# Substitutions in a nanobody against bacterial RecX

The target is the bacterial regulatory protein RecX.

Target sequence: MARIMELGYLDDAEYTLRRARLLAERGYGDFSIESSLEGLGLPAQMIYDALMKIREEFAEENRIAMLMEKRDGTNRQKMIRFLAGRGFPFDKILNVMGGDD

Starting nanobody, numbered sequentially along the chain: QVQLQESGGGLVQAGGSLRLSCTYSGQTSDILLLGWFRQAPGKERETVATILVSDDLTQYADAVKGRFTISRDNAKDTVYLEMNSLKPEDTAVYYCASVTFTPSRGVRYNWGQGTQVTVSS

Folding the sequences together gives this model.
């Protein structure tokens, strides 16, 4: 019983991390990744652990920068709206756009 | 240049409510975002709530979700923070800010003077 449950937990953790990594690579922010994983019914601690690791691998600021480079020429209001819709916090979006004084 | 002035701070018991107001003026056509920020003693200033001026899309810090609401009244050039279910941890100086963008200056923050909110247990 306990061994089977432990193996099932490890499979869920691996799945959670792989899914989070895929979404980050596709240009989603942690708000959206968390919402997606919660929608699958994955445990909150497992989601937290996965997001912590993904931030180390591919920080939100770098995901934002990648998306902004792809959409060069978009006006600033539309860019902020797009990135917010991808689940990125406004403060990180603004920091990448031009820095805060 | 944008000028901002906060009002509505004060002393309130835990569980209570308070409404902050911030009037903004000047070159307001360049504003992208309006927001409320706070700084507790010995801590860095943190974002509380922000609102995108184009369509009123909002974001909130996790600590205030479900308790605080940001809104604005365009006719009065005023942004509000409705604070409910206040906790002692909400004690801070609250700042209103605008975020503007121009090609020559990039992204700029303009800050109000701040208003003290104290929540007693």
């Amino acid at each position: 019983m306990a061994r089977i449950m432990e193996l099932g937990y490890l499979d869920d953790a691996e799945y959670t991390l792989r899914r989070a990594r895929l979404l980050a690579e596709r240009g989603y922010g942690d708000f959206s990744i968390e919402s997606s994983l919660e929608g699958l019914g994955l445990p909150a601690q497992m989601i937290y652990d996965a997001l912590m690791k993904i931030r180390e691998e591919f920080a939100e600021e770098n995901r934002i920068a990648m998306l902004m480079e792809k959409r060069d020429g978009t006006n600033r209001q539309k860019m902020i709206r797009f990135l917010a819709g991808r689940g990125f916090p406004f403060d990180k979006i603004l920091n990448v756009m031009g820095g805060d004084d | 240049q944008v000028q901002l002035q906060e009002s509505g701070g004060g002393l309130v018991q835990a569980g209570g409510s308070l409404r902050l107001s911030c009037t903004y003026s000047g070159q307001t056509s360049d504003i992208l975002l309006l927001g409320w920020f706070r700084q507790a003693p010995g801590k860095e200033r943190e974002t509380v709530a922000t609102i995108l001026v184009s369509d009123d899309l909002t974001q909130y810090a996790d600590a205030v979700k479900g308790r605080f609401t940001i809104s604005r009244d365009n006719a009065k050039d005023t942004v509000y923070l409705e604070m409910n279910s206040l906790k002692p941890e909400d004690t801070a100086v609250y700042y209103c800010a605008s975020v503007t963008f121009t090609p020559s200056r990039g992204v700029r923050y303009n800050w109000g003077q701040g208003t003290q909110v104290t929540v007693s247990s």

Every structure and binding outcome here comes from computation, and none has been measured.

## Ser104Val

When Ser104Val is introduced into the starting design, predicted binding holds steady. Neither serine nor valine makes a stable contact with the target from this CDR3 position, so the starting sequence remains the working design.

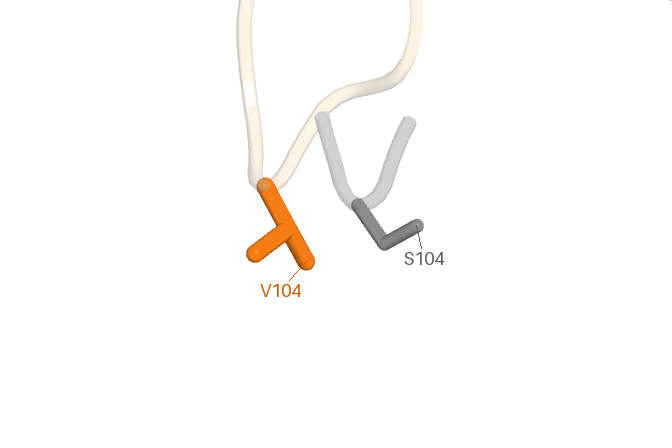
Ser104Val is shown with the old side chain in gray and the new in orange; target residues, blue in these close-ups, are too distant to appear here. Throughout, dashed lines are the polar contacts of just the one model drawn; only those that persist from model to model count as bonds in the text.

## Ile31Asp

Here Ile31Asp is examined in CDR1, and predicted binding is diminished by it. Isoleucine only grazes the target's Gln77, and aspartate finds no lasting partner. Elsewhere, binder Phe101 gains contact with target Ile80, while binder Leu57 leaves target Arg81. The cost may be indirect, and the substitution is dropped.

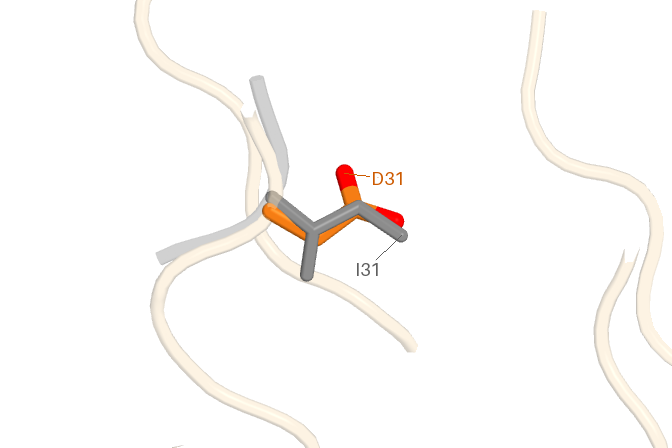
Ile31Asp, with no target residue near enough to draw.

## Phe101Gln

With Phe101Gln in place, modelled binding is stronger than for the working design. Both side chains rest against the target's Arg76, but now the CDR3 backbone also hydrogen-bonds to that arginine at binder Thr102 and Ser104. Binder Ser54 reaches target Gln77, although binder Leu33 loses target Leu94. A slimmer, flexible side chain plausibly lets the loop settle around Arg76. This candidate becomes the working design.

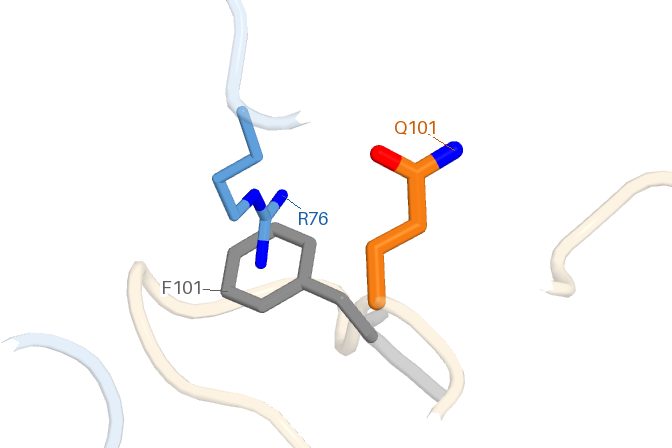
Phe101Gln beside the target's Arg76.

## Thr102Ile

When Thr102Ile is introduced, predicted binding is essentially unchanged. This CDR3 residue bonds to the target's Arg76 through its backbone, which isoleucine does just as threonine did. The working design keeps Thr102.

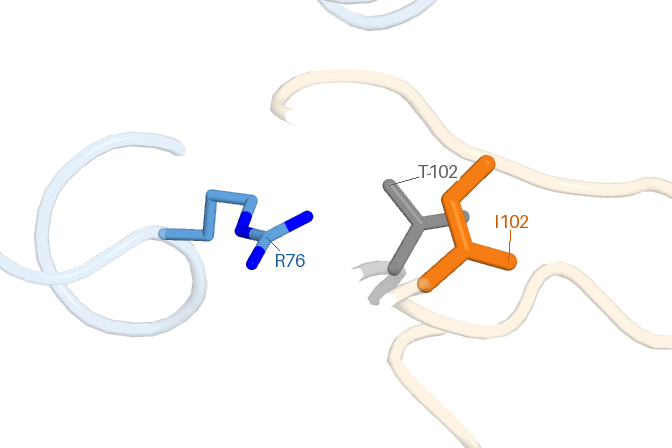
Thr102Ile beside the target's Arg76.

## Val99Asn

The next candidate carries Val99Asn in CDR3, which sharply reduces predicted binding. Valine lies against the target's Leu94, whereas asparagine only brushes target Asp91. The nanobody shifts and picks up other contacts, but binder Leu32 loses target Gln77 and Ile80, and binder Thr50 loses target Phe90. A polar amide seems a poor replacement at a hydrophobic contact that may help set the whole pose. Val99 stays.

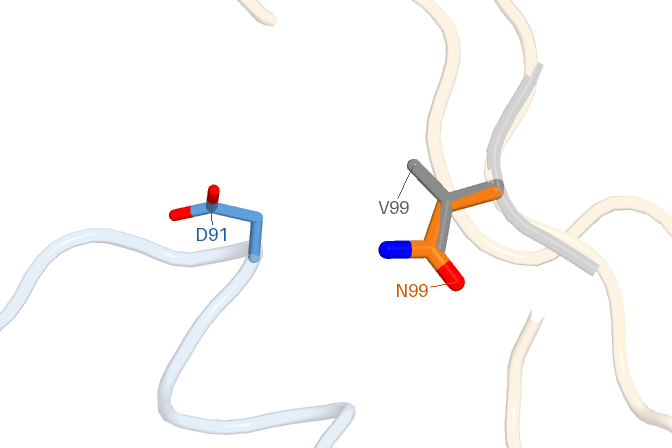
Val99Asn and the target's Asp91, with the old binder laid onto the new pose.

## Arg105Trp, Gly106His and Tyr109Trp

With Arg105Trp, Gly106His and Tyr109Trp together in CDR3, computed binding is far weaker than for the working design. Binder position 105 trades a salt bridge with the target's Asp72 for packing on target Thr74, Asn75, Arg76, Met79 and Met97. Position 106 gives up its backbone bond to target Arg76 and bonds to the backbone of target Met97. Binder Trp109 lies on target Asp91, Asn95 and Asp101, where tyrosine only skimmed target Leu94.

Despite these additions, binder Leu32 and Thr50 lose their hold on the target's Gln77, Ile80 and Phe90. The bulky rings may pull the binder away from that surface, though no single substitution can be blamed. None is kept.

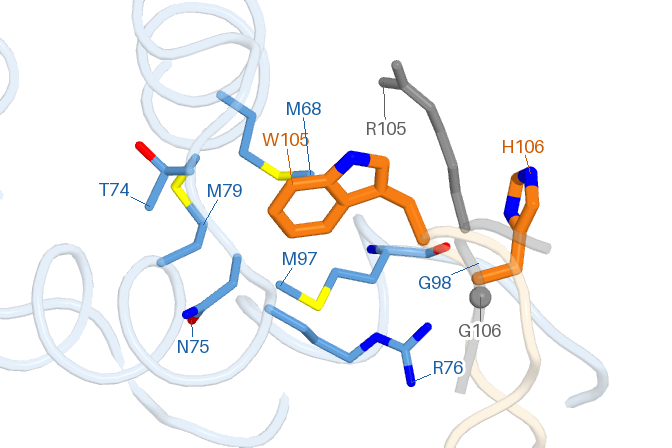
Arg105Trp and Gly106His among target residues including Thr74, Asn75, Arg76, Met79 and Met97.

## Tyr109Leu

When Tyr109Leu is introduced, predicted binding declines. Tyrosine's marginal contact with the target's Leu94 disappears, and binder Val107 also comes away from that leucine. The loss at this CDR3 neighbor may matter more than the tyrosine's own contact. Tyr109 is retained.

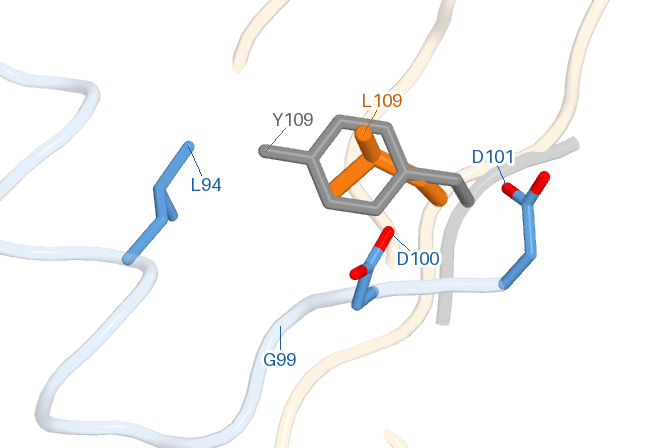
Tyr109Leu near the target's Leu94, Gly99, Asp100 and Asp101.

## Gln59Thr

Here Gln59Thr is examined in CDR2, and predicted binding is greatly diminished. Glutamine hydrogen-bonds to the backbone of the target's Phe88 and Phe90 while lying against target Pro89 and Phe90. Threonine is probably too short to reach those backbone groups. The candidate cannot be placed on the target with confidence, so its contacts are unknown. Gln59 stays.

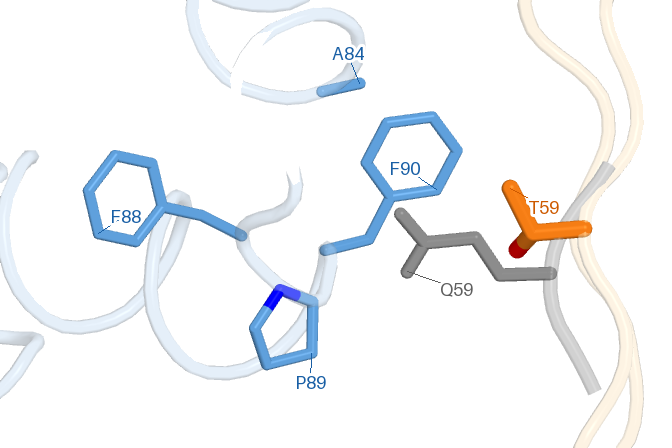
Gln59Thr near the target's Ala84, Phe88, Pro89 and Phe90.

## Gly106Tyr

With Gly106Tyr in place, modelled binding is weaker than for the working design. Glycine's backbone bond to the target's Arg76 gives way to tyrosine packing on target Gly98 and Gly99. Binder Arg105 takes up a backbone bond to Arg76 and binder Leu33 regains target Leu94, but binder Gln101 and Val107 lose Arg76 and Leu94, respectively. Histidine also removed the bond from position 106, suggesting that this stretch of CDR3 needs glycine's small size or flexibility. Gly106 is kept.

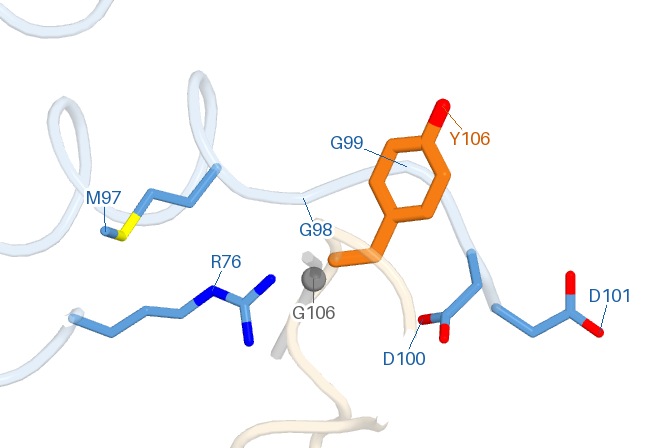
Gly106Tyr near the target's Arg76 and its stretch from Met97 to Asp101.

## Thr50His

When Thr50His is introduced into CDR2, predicted binding improves. Histidine, like threonine, sits against the target's Phe90, and its ring may fit that aromatic side chain more fully. Around it, binder Leu33 gains target Ile80 and Leu94, and the binder's framework residue Thr47 hydrogen-bonds to target Asp91. The benefit appears to spread across the neighboring surface. His50 joins the working design.

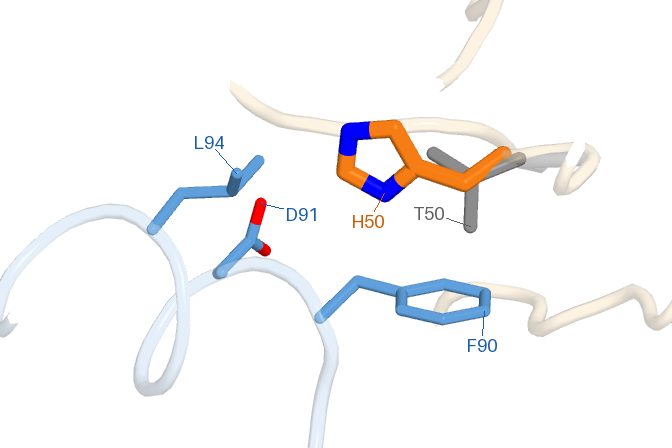
Thr50His with the target's Phe90, Asp91 and Leu94.

## Asp56Gly

This candidate tests Asp56Gly in CDR2, and predicted binding is about the same. Neither residue engages the target consistently, so removing the charge has little evident consequence. The working design is unchanged.

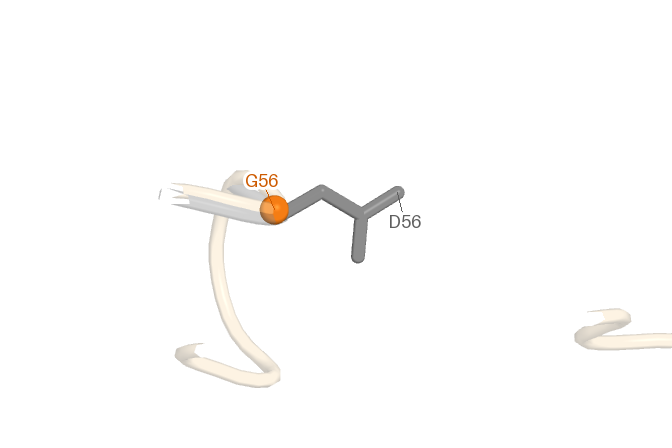
Asp56Gly, with no target residue close enough to show.

## Ile31Met, Asp56Gly and Ser104Val

With Ile31Met, Asp56Gly and Ser104Val combined, computed binding is stronger than for the working design. Methionine loses isoleucine's faint contact with the target's Gln77, and position 56 remains out of contact. Binder Ser104, which by now bonds to target Arg76 through its backbone and also to target Asp100, becomes a valine that packs on Asp100 and bonds to it through the backbone. Binder Arg105 loses its salt bridge with target Asp72.

These contacts do not clearly explain the gain. Asp56Gly and Ser104Val were each neutral alone, the latter in an earlier background, and Ile31Met has no separate test. Credit belongs to the set, and all three are carried forward.

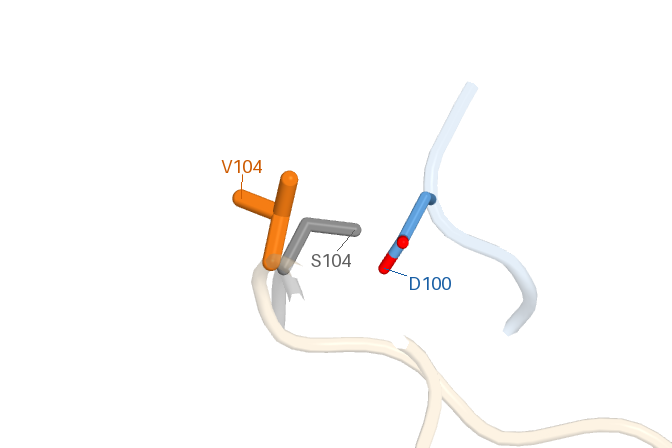
Ser104Val beside the target's Asp100.

## Val107Thr

When Val107Thr is introduced into CDR3, predicted binding falls steeply. Valine nestles against the target's Leu94 and Met97 and makes a backbone-to-backbone hydrogen bond with target Gly98. Threonine instead bonds to target Arg76, while binder Leu32 and Thr102 lose that arginine and binder Leu57 loses target Arg81. The two side chains are nearly the same shape, so exchanging a methyl for a hydroxyl on a hydrophobic surface is the likely cause. Val107 stays.

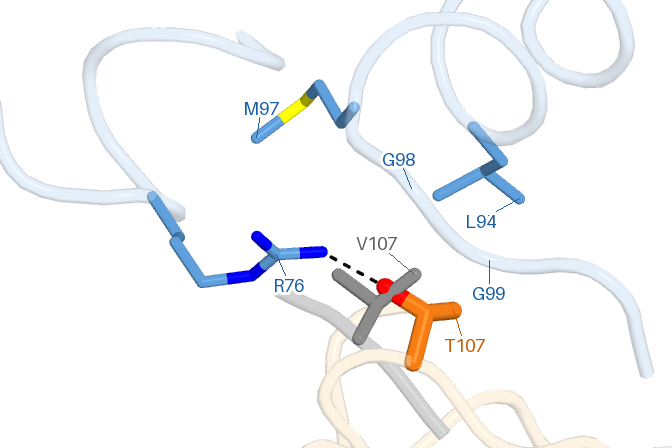
Val107Thr among the target's Arg76, Leu94, Met97, Gly98 and Gly99.

## Leu57Glu, Thr102Tyr and Arg105Tyr

Here Leu57Glu, Thr102Tyr and Arg105Tyr are examined together, and they greatly weaken predicted binding. In CDR2, glutamate keeps leucine's contact with the target's Phe90 but loses target Arg81, despite their opposite charges. In CDR3, Tyr102 keeps the backbone bond to target Arg76 and lies on target Asp100 and Asp101, but lacks threonine's hydrogen bond to Asp100. Position 105 loses its backbone bond to Asp100 and only grazes target Asp72, Arg76 and Met97.

Binder His50 and Leu52 gain packing, while binder Ser54 and Val107 lose some. The damage cannot be assigned to one substitution, and all are discarded.

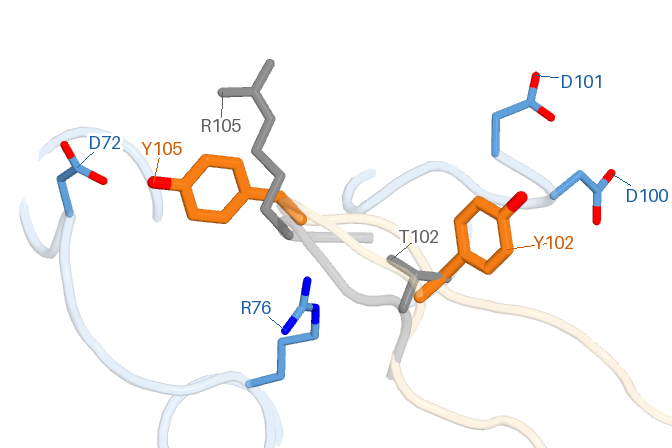
Thr102Tyr and Arg105Tyr near the target's Asp72, Arg76, Asp100 and Asp101.

## Tyr109Gln

With Tyr109Gln in place, modelled binding is about the same as for the working design. The slight contact with the target's Leu94 goes, binder Thr102 switches from target Asp100 to Asp101, and binder Leu52 replaces Leu33 on target Ile80. Unlike the earlier leucine, glutamine leaves binder Val107 on Leu94, which may explain why it is tolerated, though the background also differs. Tyr109 remains.

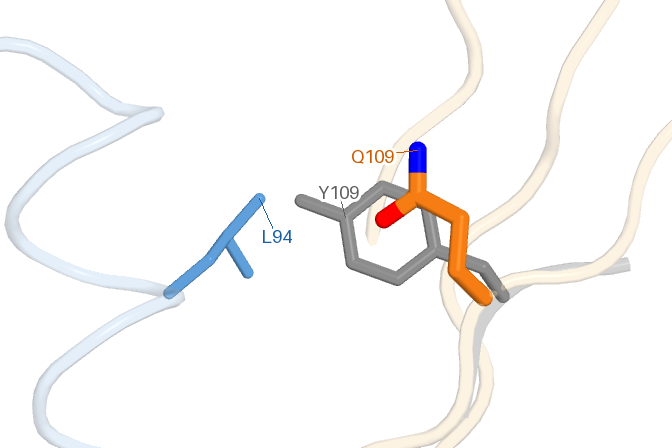
Tyr109Gln near the target's Leu94.

## Arg105Glu

When Arg105Glu is introduced, predicted binding drops sharply. Arginine's backbone bond to the target's Asp100 is lost, and glutamate makes no stable contact. Binder Thr102 also loses Asp100, and binder Val107 leaves target Met97. Repulsion from the target's Asp72, Asp100 and Asp101 is a plausible cause. Both candidates with an uncharged aromatic here also fared badly, although they carried other changes. Arg105 is kept.

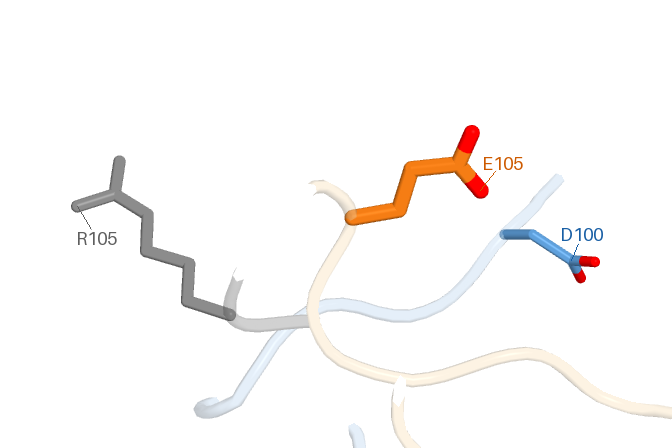
Arg105Glu and the target's Asp100, with the old binder laid onto the new pose.

## Gln101Tyr

Here Gln101Tyr is examined, and predicted binding is greatly diminished by it. Tyrosine still lies against the target's Arg76, and binder Leu52 gains target Ile80. However, binder Thr102 loses its hydrogen bonds to target Arg76 and Asp100, and binder Ser54 leaves target Gln77. This undoes gains seen when glutamine replaced phenylalanine, suggesting that an aromatic ring here hinders the loop's fit. Gln101 stays.

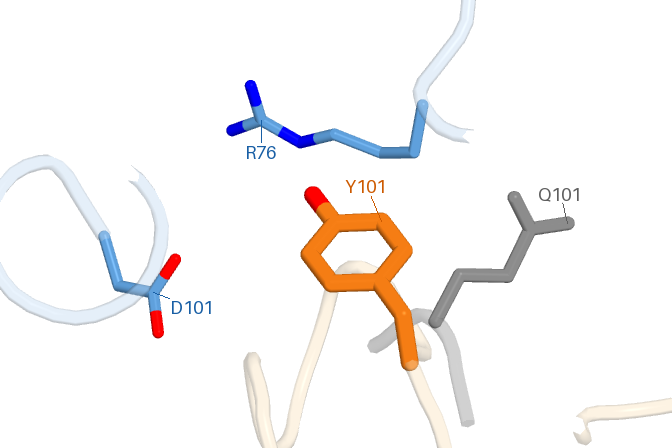
Gln101Tyr with the target's Arg76 and Asp101.

## The final design and what RecX favors

The best design carries Ile31Met, Thr50His, Asp56Gly, Phe101Gln and Ser104Val. It is predicted to bind far better than the starting nanobody, with a confidently modelled interface.

Final sequence: QVQLQESGGGLVQAGGSLRLSCTYSGQTSDMLLLGWFRQAPGKERETVAHILVSDGLTQYADAVKGRFTISRDNAKDTVYLEMNSLKPEDTAVYYCASVTQTPVRGVRYNWGQGTQVTVSS

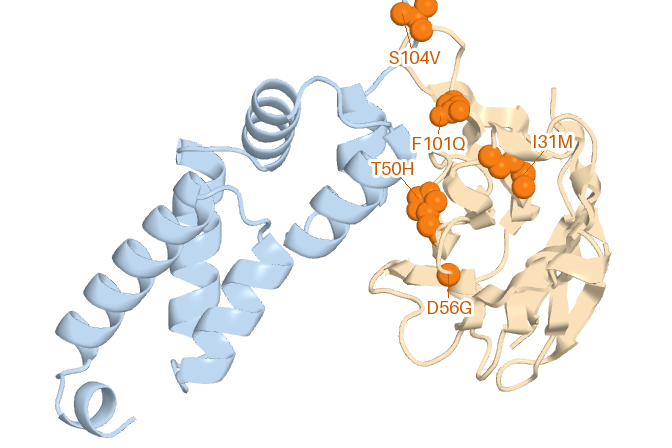
The final complex, with the target in pale blue, the binder in pale orange and side chains that differ from the start as orange spheres.

The predictions favor nonpolar cover for the target's helical surface at Ile80, Phe90, Leu94 and Met97. Binder Leu32, Leu33, Leu52 and Leu57 contribute, with small hydrophobic side chains preferred at 99 and 107 and histidine over threonine at 50. Around this surface, binder Gln59 supplies a long amide that reaches the target backbone at Phe88 and Phe90. Binder Asp55 pairs with target Arg81 and binder Thr47 bonds to target Asp91, though neither is tested by substitution.

At the target's Arg76 and Asp100, the models favor a CDR3 that can present its backbone for hydrogen bonding, with glutamine at 101, glycine at 106 and a positive charge at 105. They disfavor polar replacements for the binder's Val99 and Val107, a shorter side chain at 59, aromatic rings at 101 or 106, acidic residues at 31 or 105, and leucine at 109. New contacts from bulky side chains do not appear to repay the loss of established ones.